Teaching a nanobody loop to sit on a sporulation protein

The starting design is a nanobody, a single antibody domain of 125 residues, aimed at stage II sporulation protein P from Peribacillus; the sequence used may be one domain of that protein. Nothing here was tested at the bench: the structures and the verdicts on binding alike come from a model. Residues are numbered straight along each chain, not by an antibody scheme.

Target sequence: MNETVNPPKNITLVGAELSSKLNEKNINALHSDTDFEQKLRNRKLDYSKSYDISREEVQRALDKNKDLKLIIDIHRDTIPKEESTVKIDGKNYVKVVLYVSKANKTYFAQSLNLAKTLNDELEKMNPGLSRGVILKDSPNTYNQDIFPELALISVGGPENTLEEEYRTIEKIAEVIQKVTNE

Starting design: EVQLVESGGGLVEAGGSLRLSCVASGLTFSDYAMAWFRQVPGQEREFVSHITRSGGSTYYADSVKGRFTISRDNAKNAMYLQMNELKPDDTAVYYCAAVRSLFWPNVDGSGRAFWGQGTQVTVSS

Folding the sequences together gives this model.
């Protein structure tokens, strides 16, 4: 789930921050929150809490937005702060990991390419920020079977502060800007 | 018209090696990530290996890791699969696929992956 033992509002705020940073960079982005849907028409980024519920939300977003190019599903892992944190230029950042479902036979190569592309750029621009790309050995497709460019991203763990997460979100937004402009 | 043409398949004894090639035309090759899949008749297509657009990152299915090496030459519009220590279980039709990184029309999935016709690899015991 995107929300773990900590209050669900924390991960929702992380998704809203990413959407805000993308819009500042002239990338049309929507957070899965009613407040954003009325303002944007083009490119959308979704946030979801459970894969059963999120599947319906992803399908609705795809049905409503035929020009949707990227979906970001953001959550946290249950790992200790020592594993989820890196210090860059004297400041703490949460580490990022990207997940790819091995059960996703429909778009496995596309999902893997998206994750590898994002990961490689994250590390190039911010050495140490990524925990890499992890292939999930589970029957769950994590909705990667219904849209080829759905990135399943974990940003830190339950012991990380919102400030640390927002620093990392800025870097993720920079990477998305770079790869979408290419 | 986009075309992906595989070559290099054939019959080889167990423990032997083969090198597959996939040559692309009708697309800007460097815009595409490349993958190898294989299929045994009556079974689902199985992922083998993947390489990013630049060649900077690769991935291998567990069944071939350490034995197969994927590479690409963007100047020649070509991708390769070096297959070493071949086993009878590697017998299949091998397909190359081109997938566009961050390619995004939602209208039709047909432009999201291009497939070659396949090349037969047969590994005898």
């Amino acid at each position: 789930m995107n929300e773990t033992v900590n209050p669900p509002k924390n991960i929702t705020l992380v998704g809203a921050e990413l959407s805000s940073k993308l819009n500042e960079k002239n990338i049309n982005a929507l957070h899965s929150d009613t407040d954003f849907e009325q303002k944007l028409r083009n490119r959308k980024l979704d946030y979801s809490k459970s894969y059963d519920i999120s599947r319906e939300e992803v399908q609705r977003a795809l049905d409503k937005n035929k020009d949707l190019k990227l979906i970001i599903d953001i959550h946290r892992d249950t790992i200790p702060k020592e594993e989820s944190t890196v210090k860059i230029d004297g400041k703490n950042y949460v580490k990022v990991v990207l997940y790819v479902s091995k059960a996703n036979k429909t778009y496995f190569a596309q999902s893997l390419n998206l994750a590898k592309t994002l990961n490689d750029e994250l590390e190039k621009m911010n050495p140490g920020l990524s925990r890499g790309v992890i292939l999930k050995d589970s029957p769950n497709t994590y909705n990667q079977d219904i849209f080829p460019e759905l990135a399943l991203i974990s940003v830190g763990g339950p012991e990380n502060t919102l400030e640390e997460e927002y620093r990392t979100i800025e870097k993720i937004a920079e990477v998305i800007q770079k790869v979408t402009n290419e | 018209e986009v075309q992906l043409v595989e070559s290099g398949g054939g019959l080889v004894e167990a423990g032997g090696s083969l090198r597959l090639s996939c040559v692309a035309s009708g697309l800007t090759f460097s815009d595409y990530a490349m993958a190898w899949f294989r299929q045994v008749p009556g079974q689902e297509r199985e992922f083998v290996s993947h390489i990013t657009r630049s060649g900077g990152s690769t991935y291998y299915a567990d069944s071939v890791k350490g034995r197969f090496t994927i590479s690409r030459d963007n100047a020649k519009n070509a991708m390769y699969l070096q297959m070493n220590e071949l086993k009878p279980d590697d017998t299949a039709v091998y397909y190359c696929a081109a997938v566009r990184s961050l390619f995004w029309p939602n209208v039709d999935g047909s432009g999201r992956a291009f497939w070659g016709q396949g090349t037969q690899v047969t590994v005898s015991s």

The modelled nanobody sits mainly on a target helix running from F108 to D120. Its framework residues F37 and F47, with Y59 from the second binding loop (CDR2), cover the greasy patch formed by the target's F108, A109, L112 and L135. Around that patch lie polar contacts: binder S57 hydrogen-bonds to target K116, and binder R53 and D62 form salt bridges with target E182 and K102. The third loop (CDR3) reaches along the helix, with V99 against Q110, S101 hydrogen-bonded to N113, L102 against V179 and R112 against P148. All the substitutions below fall in CDR3, except one in CDR2.

1. In the starting design, F103 in CDR3 makes only a glancing contact with target E149. What happens with F103→L, which trades an aromatic ring for a smaller, still greasy side chain? The variant scores far below the starting design in silico, which remains the current lead. The model finds no placement it trusts, so there are no new contacts to read. The slight contact lost does not explain so large a drop.

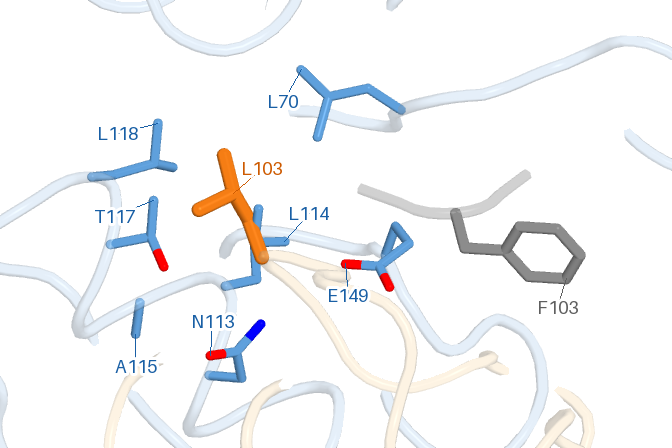
F103→L, old side chain gray and new one orange, laid onto the earlier design's pose, with target residues including L114, T117 and E149 in blue. These views use one predicted model apiece and draw its polar contacts as dashes; the description keeps to bonds found in a majority of the models.

2. Three CDR3 residues change together: R100→K, L102→H and R112→S. Before the change, R100 grazes target N113 and E149, L102 rests on V179, and R112 lies against P148. Can the loop take all three? By the model, this variant is far less likely to bind than the current lead, and it is set aside. No reliable pose emerges. Histidine is more polar than leucine, which may suit the contact with V179 poorly, but the three substitutions cannot be separated.

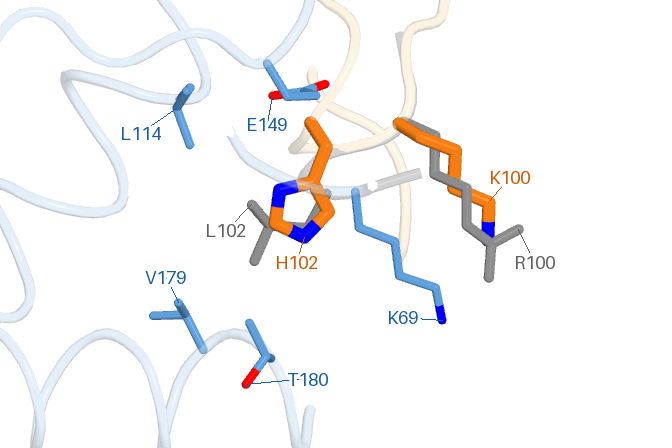
L102→H and R100→K laid onto the earlier design's pose, with target K69, L114, E149, V179 and T180.

3. Near the end of CDR3, A113 just reaches target Q110. Would A113→L, a larger greasy side chain, change the fit? Computed binding goes up, and L113 is carried forward in the new current lead. The leucine now rests firmly against Q110, and the whole pose shifts: F37 gains F108, F47 gains L135 and E44 meets K105, while A33 and H50 let go of N113 and L102 leaves V179. Leucine's extra bulk probably helps by filling space that alanine left open.

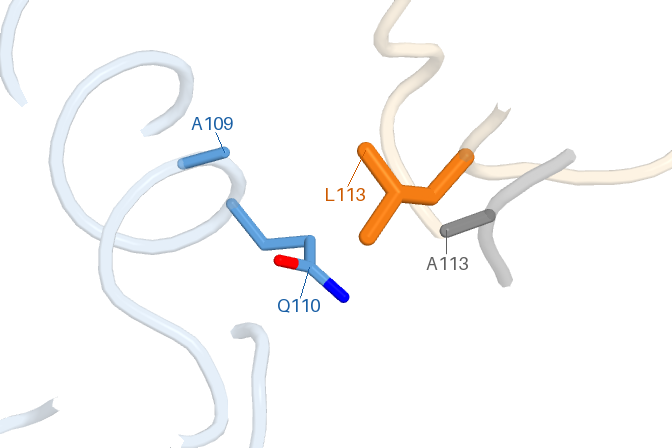
A113→L beside target A109 and Q110.

4. With L113 in place, V99 lies against target A109, Q110 and N113, W104 rests on E182, and D108 has no steady partner. What follows from V99→G, W104→R and D108→T together? The variant is predicted to be far more harmful than helpful, falling well below the current lead, which stands. The model cannot settle on a pose. Glycine has no side chain with which to replace valine's contacts, a plausible part of the loss, though the variant does not show which substitution matters most.

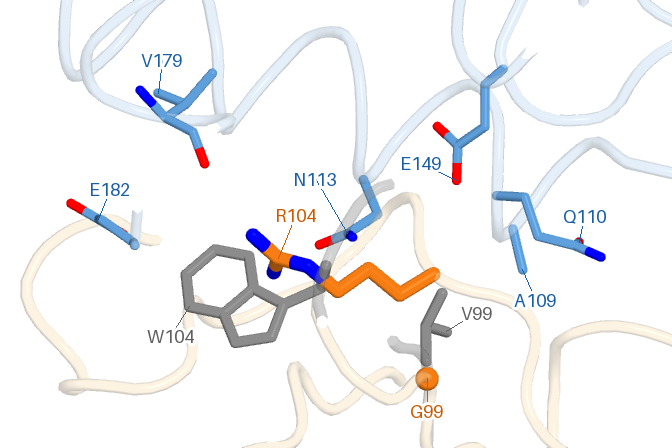
V99→G and W104→R laid onto the earlier design's pose, with target residues including A109, Q110, N113 and E182.

5. F103 is now much busier than it was at the start, touching target K69, L114, E149, V179 and T180. What if F103→A removes nearly all of that side chain? The variant outperforms the current lead in silico, so A103 joins L113 in the new one. Alanine itself has no steady contact. Instead the pose moves: S101 gives up E149 for hydrogen bonds to N113 and to the backbone of L114, and L102 trades F147 for L114, while V99 loses A109. Removing the bulky ring may let the loop settle closer, although smaller size alone is no guarantee, since F103→L failed in the starting design.

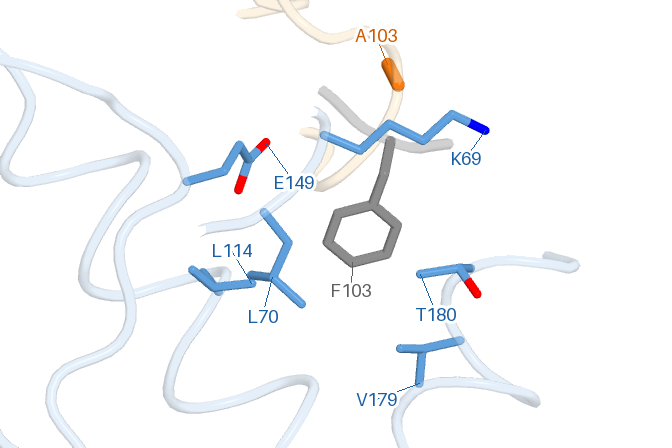
F103→A with target K69, L70, L114, E149, V179 and T180.

6. S101 now hydrogen-bonds to target N113 and to the backbone of L114. L102 touches L70, L114, E149 and V179, and its own backbone hydrogen-bonds to E149. D108 still has no steady partner. Does the loop accept S101→T, L102→H and D108→N at once? This variant scores far below the current lead by the model's reckoning, and none of the three is kept. Again no pose can be trusted. Placing a more polar histidine among L70, L114 and V179 is a likely cost, but the blame cannot be assigned to one residue.

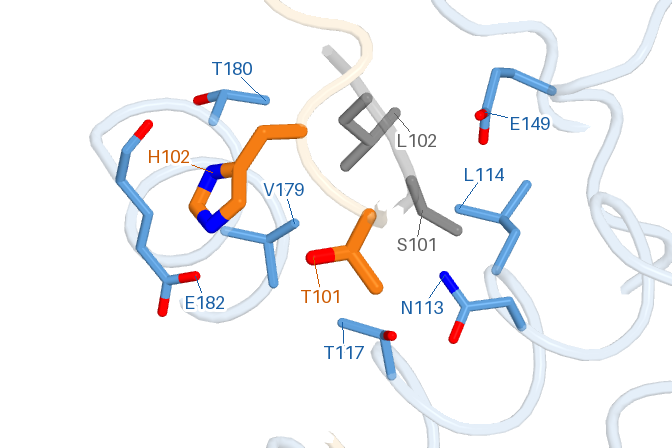
L102→H and S101→T, with target residues including N113, L114, E149 and V179.

7. D108 makes no steady contact with the target. Is it then free to change, as in D108→N, which keeps the size roughly the same but removes the negative charge? Computed binding goes down, plainly though not drastically, and D108 stays. N108 only grazes target K69. Elsewhere, F47 loses L135, and Y59 loses both K116 and its hydrogen bond to the backbone of V133. The missing charge may matter near the target's lysines, but with no steady contact beforehand this is tentative.

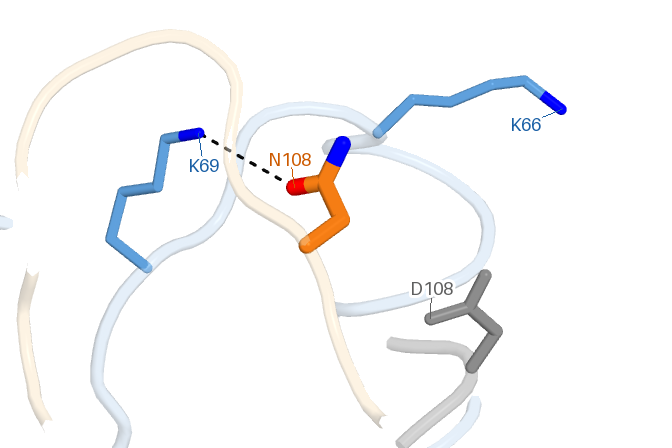
D108→N, the old binder laid onto the new pose, with target K66 and K69.

8. Here S101→H, G109→Y and L113→R arrive together. S101 holds its hydrogen bonds to target N113 and the backbone of L114, G109 grazes Q110, and L113 rests on A109 and Q110. Can larger or more polar side chains do these jobs? By the model, the variant is far less likely to bind, and the current lead is unchanged. No dependable pose results. All three replacements are bigger than the originals, and crowding against the helix is a reasonable guess, but the trio hides each one's share.

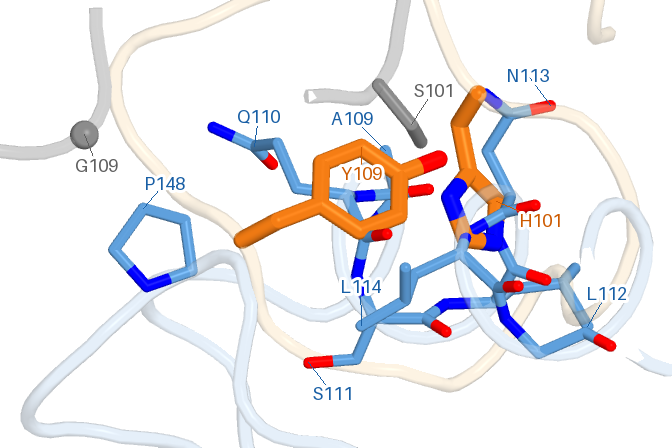
S101→H, G109→Y and L113→R laid onto the earlier design's pose, with target residues including A109, Q110, N113 and P148.

9. Since the loop resettled, W104 has had no steady contact with the target. What does W104→F do, exchanging one aromatic side chain for a smaller one? The variant underperforms the current lead in silico by a wide margin, so W104 remains. F104 only brushes target K69, and L113 loses its contact with A109. These small differences do not account for the size of the fall.

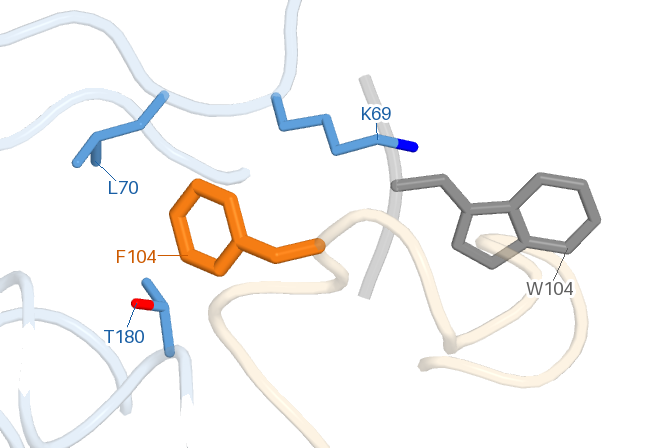
W104→F, the old binder laid onto the new pose, with target K69, L70 and T180.

10. One CDR2 residue and two in CDR3 change here: T52→S, V99→G and P105→I. T52 just reaches target D120, V99 rests on Q110 and N113, and P105 grazes K69. How does the combination fare? It is predicted to be strongly harmful, and the current lead keeps all three original residues. The model offers no pose worth reading. Glycine would forfeit valine's contacts with Q110 and N113, which may contribute, yet the other two substitutions cannot be cleared.

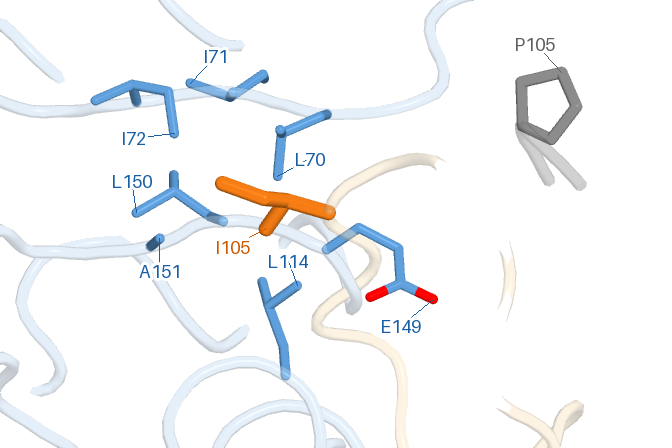
P105→I laid onto the earlier design's pose, with target residues including L70, I72, L114 and E149.

11. Next come T52→S, A103→L and W104→F. T52 makes slight contact with target D120, while A103 and W104 have no steady partners. What does the trio do? It scores far above the current lead by computation, and S52, L103 and F104 are all carried forward beside L113. L103 now nestles against target K69, L70, L114, V179 and T180, and F104 against T117, V179 and E182; S52 touches nothing steadily. The pose shifts too: P105 gains E182, S101 exchanges its bonds at N113 and L114 for one to E149, and L102 leaves L114. The likely gain is greasy surface buried around L114 and V179. Credit belongs to the set, since F103→L and W104→F each failed alone in earlier designs.

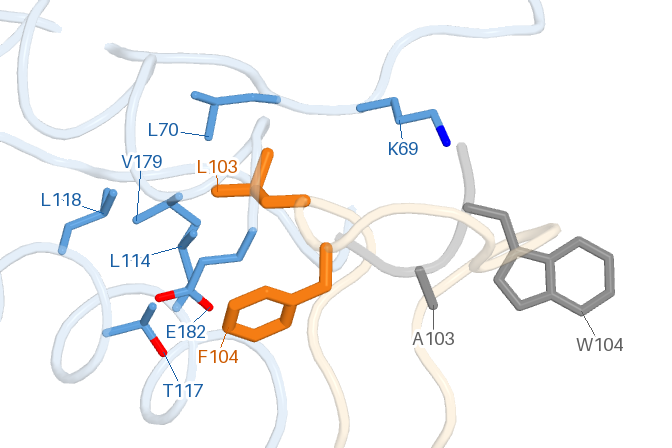
A103→L and W104→F, the old binder laid onto the new pose, with target residues including K69, L70, L114, T117, V179 and E182.

12. V99 sits against target Q110 and N113. Can V99→H, larger and more polar, hold the same place? Computed binding goes down sharply, and V99 stays. Yet H99 does touch A109, Q110 and N113, and L102 gains F147. The losses lie nearby: F37 leaves F108, and H50 gives up K116 and its hydrogen bond to N113, keeping only a looser contact there. Histidine's extra size may disturb these neighbors, which would explain how a residue can keep its own contacts and still cost the design.

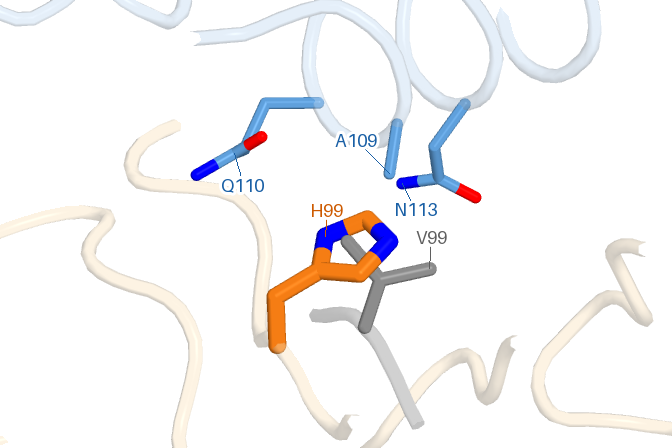
V99→H with target A109, Q110 and N113.

13. G111, late in CDR3, has no steady contact with the target. Does G111→N, which adds a polar side chain, matter? The substitution is predicted to be harmless, leaving binding about where it was, and the current lead keeps G111. N111 finds no steady contact either, consistent with a position facing away from the target.

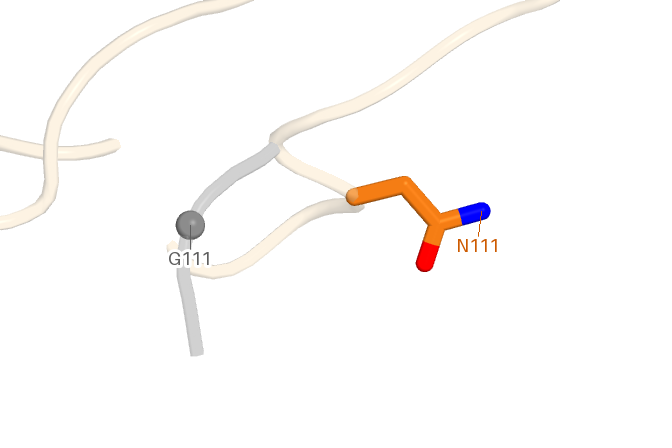
G111→N, the old binder laid onto the new pose, with no target residue close enough to be drawn.

14. P105 now rests against target T180 and E182. Would P105→V, another nonpolar side chain, serve as well? The model rates this variant far less likely to bind, and P105 is retained. No pose can be trusted, so the fate of those two contacts is unknown. Because both residues are nonpolar, polarity does not explain the drop, and the contacts leave the cause open.

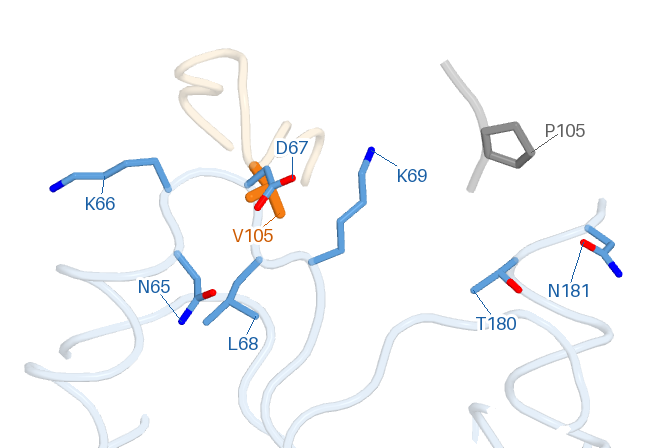
P105→V laid onto the earlier design's pose, with target residues including K66, K69, T180 and N181.

15. Again at G111, which touches nothing steadily, what of G111→S, a smaller polar addition than asparagine? In silico the variant and the current lead come out about level, and G111 is kept. S111 makes no steady contact. As with asparagine, the likely reason is simply that the side chain does not meet the target.

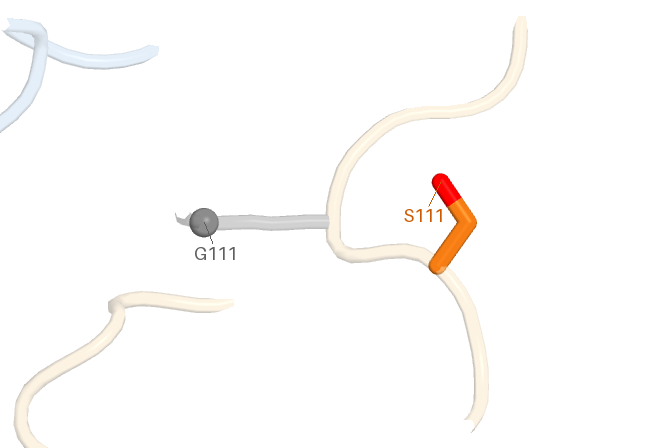
G111→S, the old binder laid onto the new pose, with no target residue close enough to be drawn.

16. S110, next door, also lacks a steady contact. Does S110→V, which swaps a polar side chain for a greasy one, change anything? Predicted binding is essentially unchanged, and S110 stays in the current lead. V110 gains no steady contact, so its greasiness probably has nothing on the target to act on.

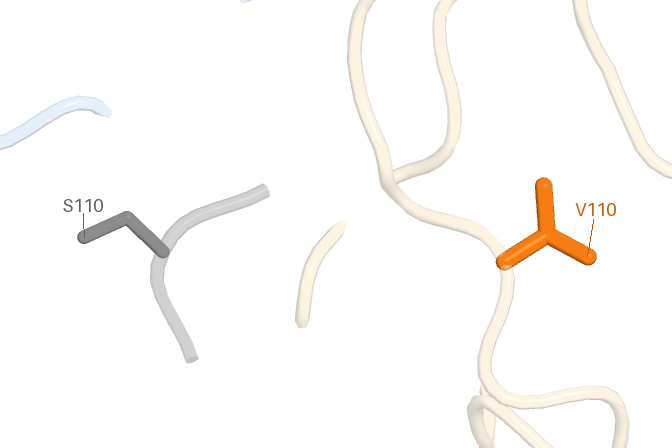
S110→V, the old binder laid onto the new pose, with no target residue close enough to be drawn.

The best design overall is therefore the one carrying T52→S, F103→L, W104→F and A113→L, and it is predicted to bind far better than the starting design.

Final design: EVQLVESGGGLVEAGGSLRLSCVASGLTFSDYAMAWFRQVPGQEREFVSHISRSGGSTYYADSVKGRFTISRDNAKNAMYLQMNELKPDDTAVYYCAAVRSLLFPNVDGSGRLFWGQGTQVTVSS

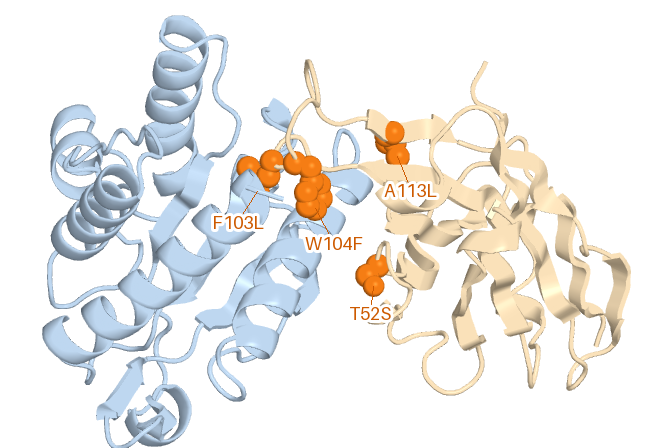
The whole final complex, target pale blue and binder pale orange, with the side chains that differ from the start shown as orange spheres.

What does this target want from a binder? The predictions favor a broad greasy base with a well-fitted CDR3 beside it. In the final model, binder F37, F47 and Y59 cover target F108, A109, L112 and L135, so large aromatic side chains look suited there, though none was varied. Polar partners surround that base: R53 pairs with E182, S57 hydrogen-bonds to K116 and D120, and H50 to N113. These too are untested.

In CDR3, the predictions favor a compact, nonpolar valine at 99: histidine alone did badly, and glycine appeared only in losing combinations. Serine at 101 and leucine at 102 are the safer choices, although their replacements were never tried alone. Leucine at 103 and phenylalanine at 104 look strong together, reaching the greasy and mixed surface around L114, T117 and V179. Their value depends on context, and the part played by serine at 52 is unresolved. Proline at 105 appears hard to replace, even with another nonpolar residue. Aspartate at 108 is worth keeping despite its lack of steady contact. Leucine at 113 is favored over alanine, while arginine there failed only in company.

Positions 110 and 111 tolerate the changes tried but offer no predicted gain. The things to avoid are polar or oversized side chains where CDR3 meets the helix, and the assumption that a residue without contacts is free to change: 108 and 104 both argue against it. Nor does a substitution's first result settle its worth, because leucine at 103 lost in one setting and belonged to the winning set in another.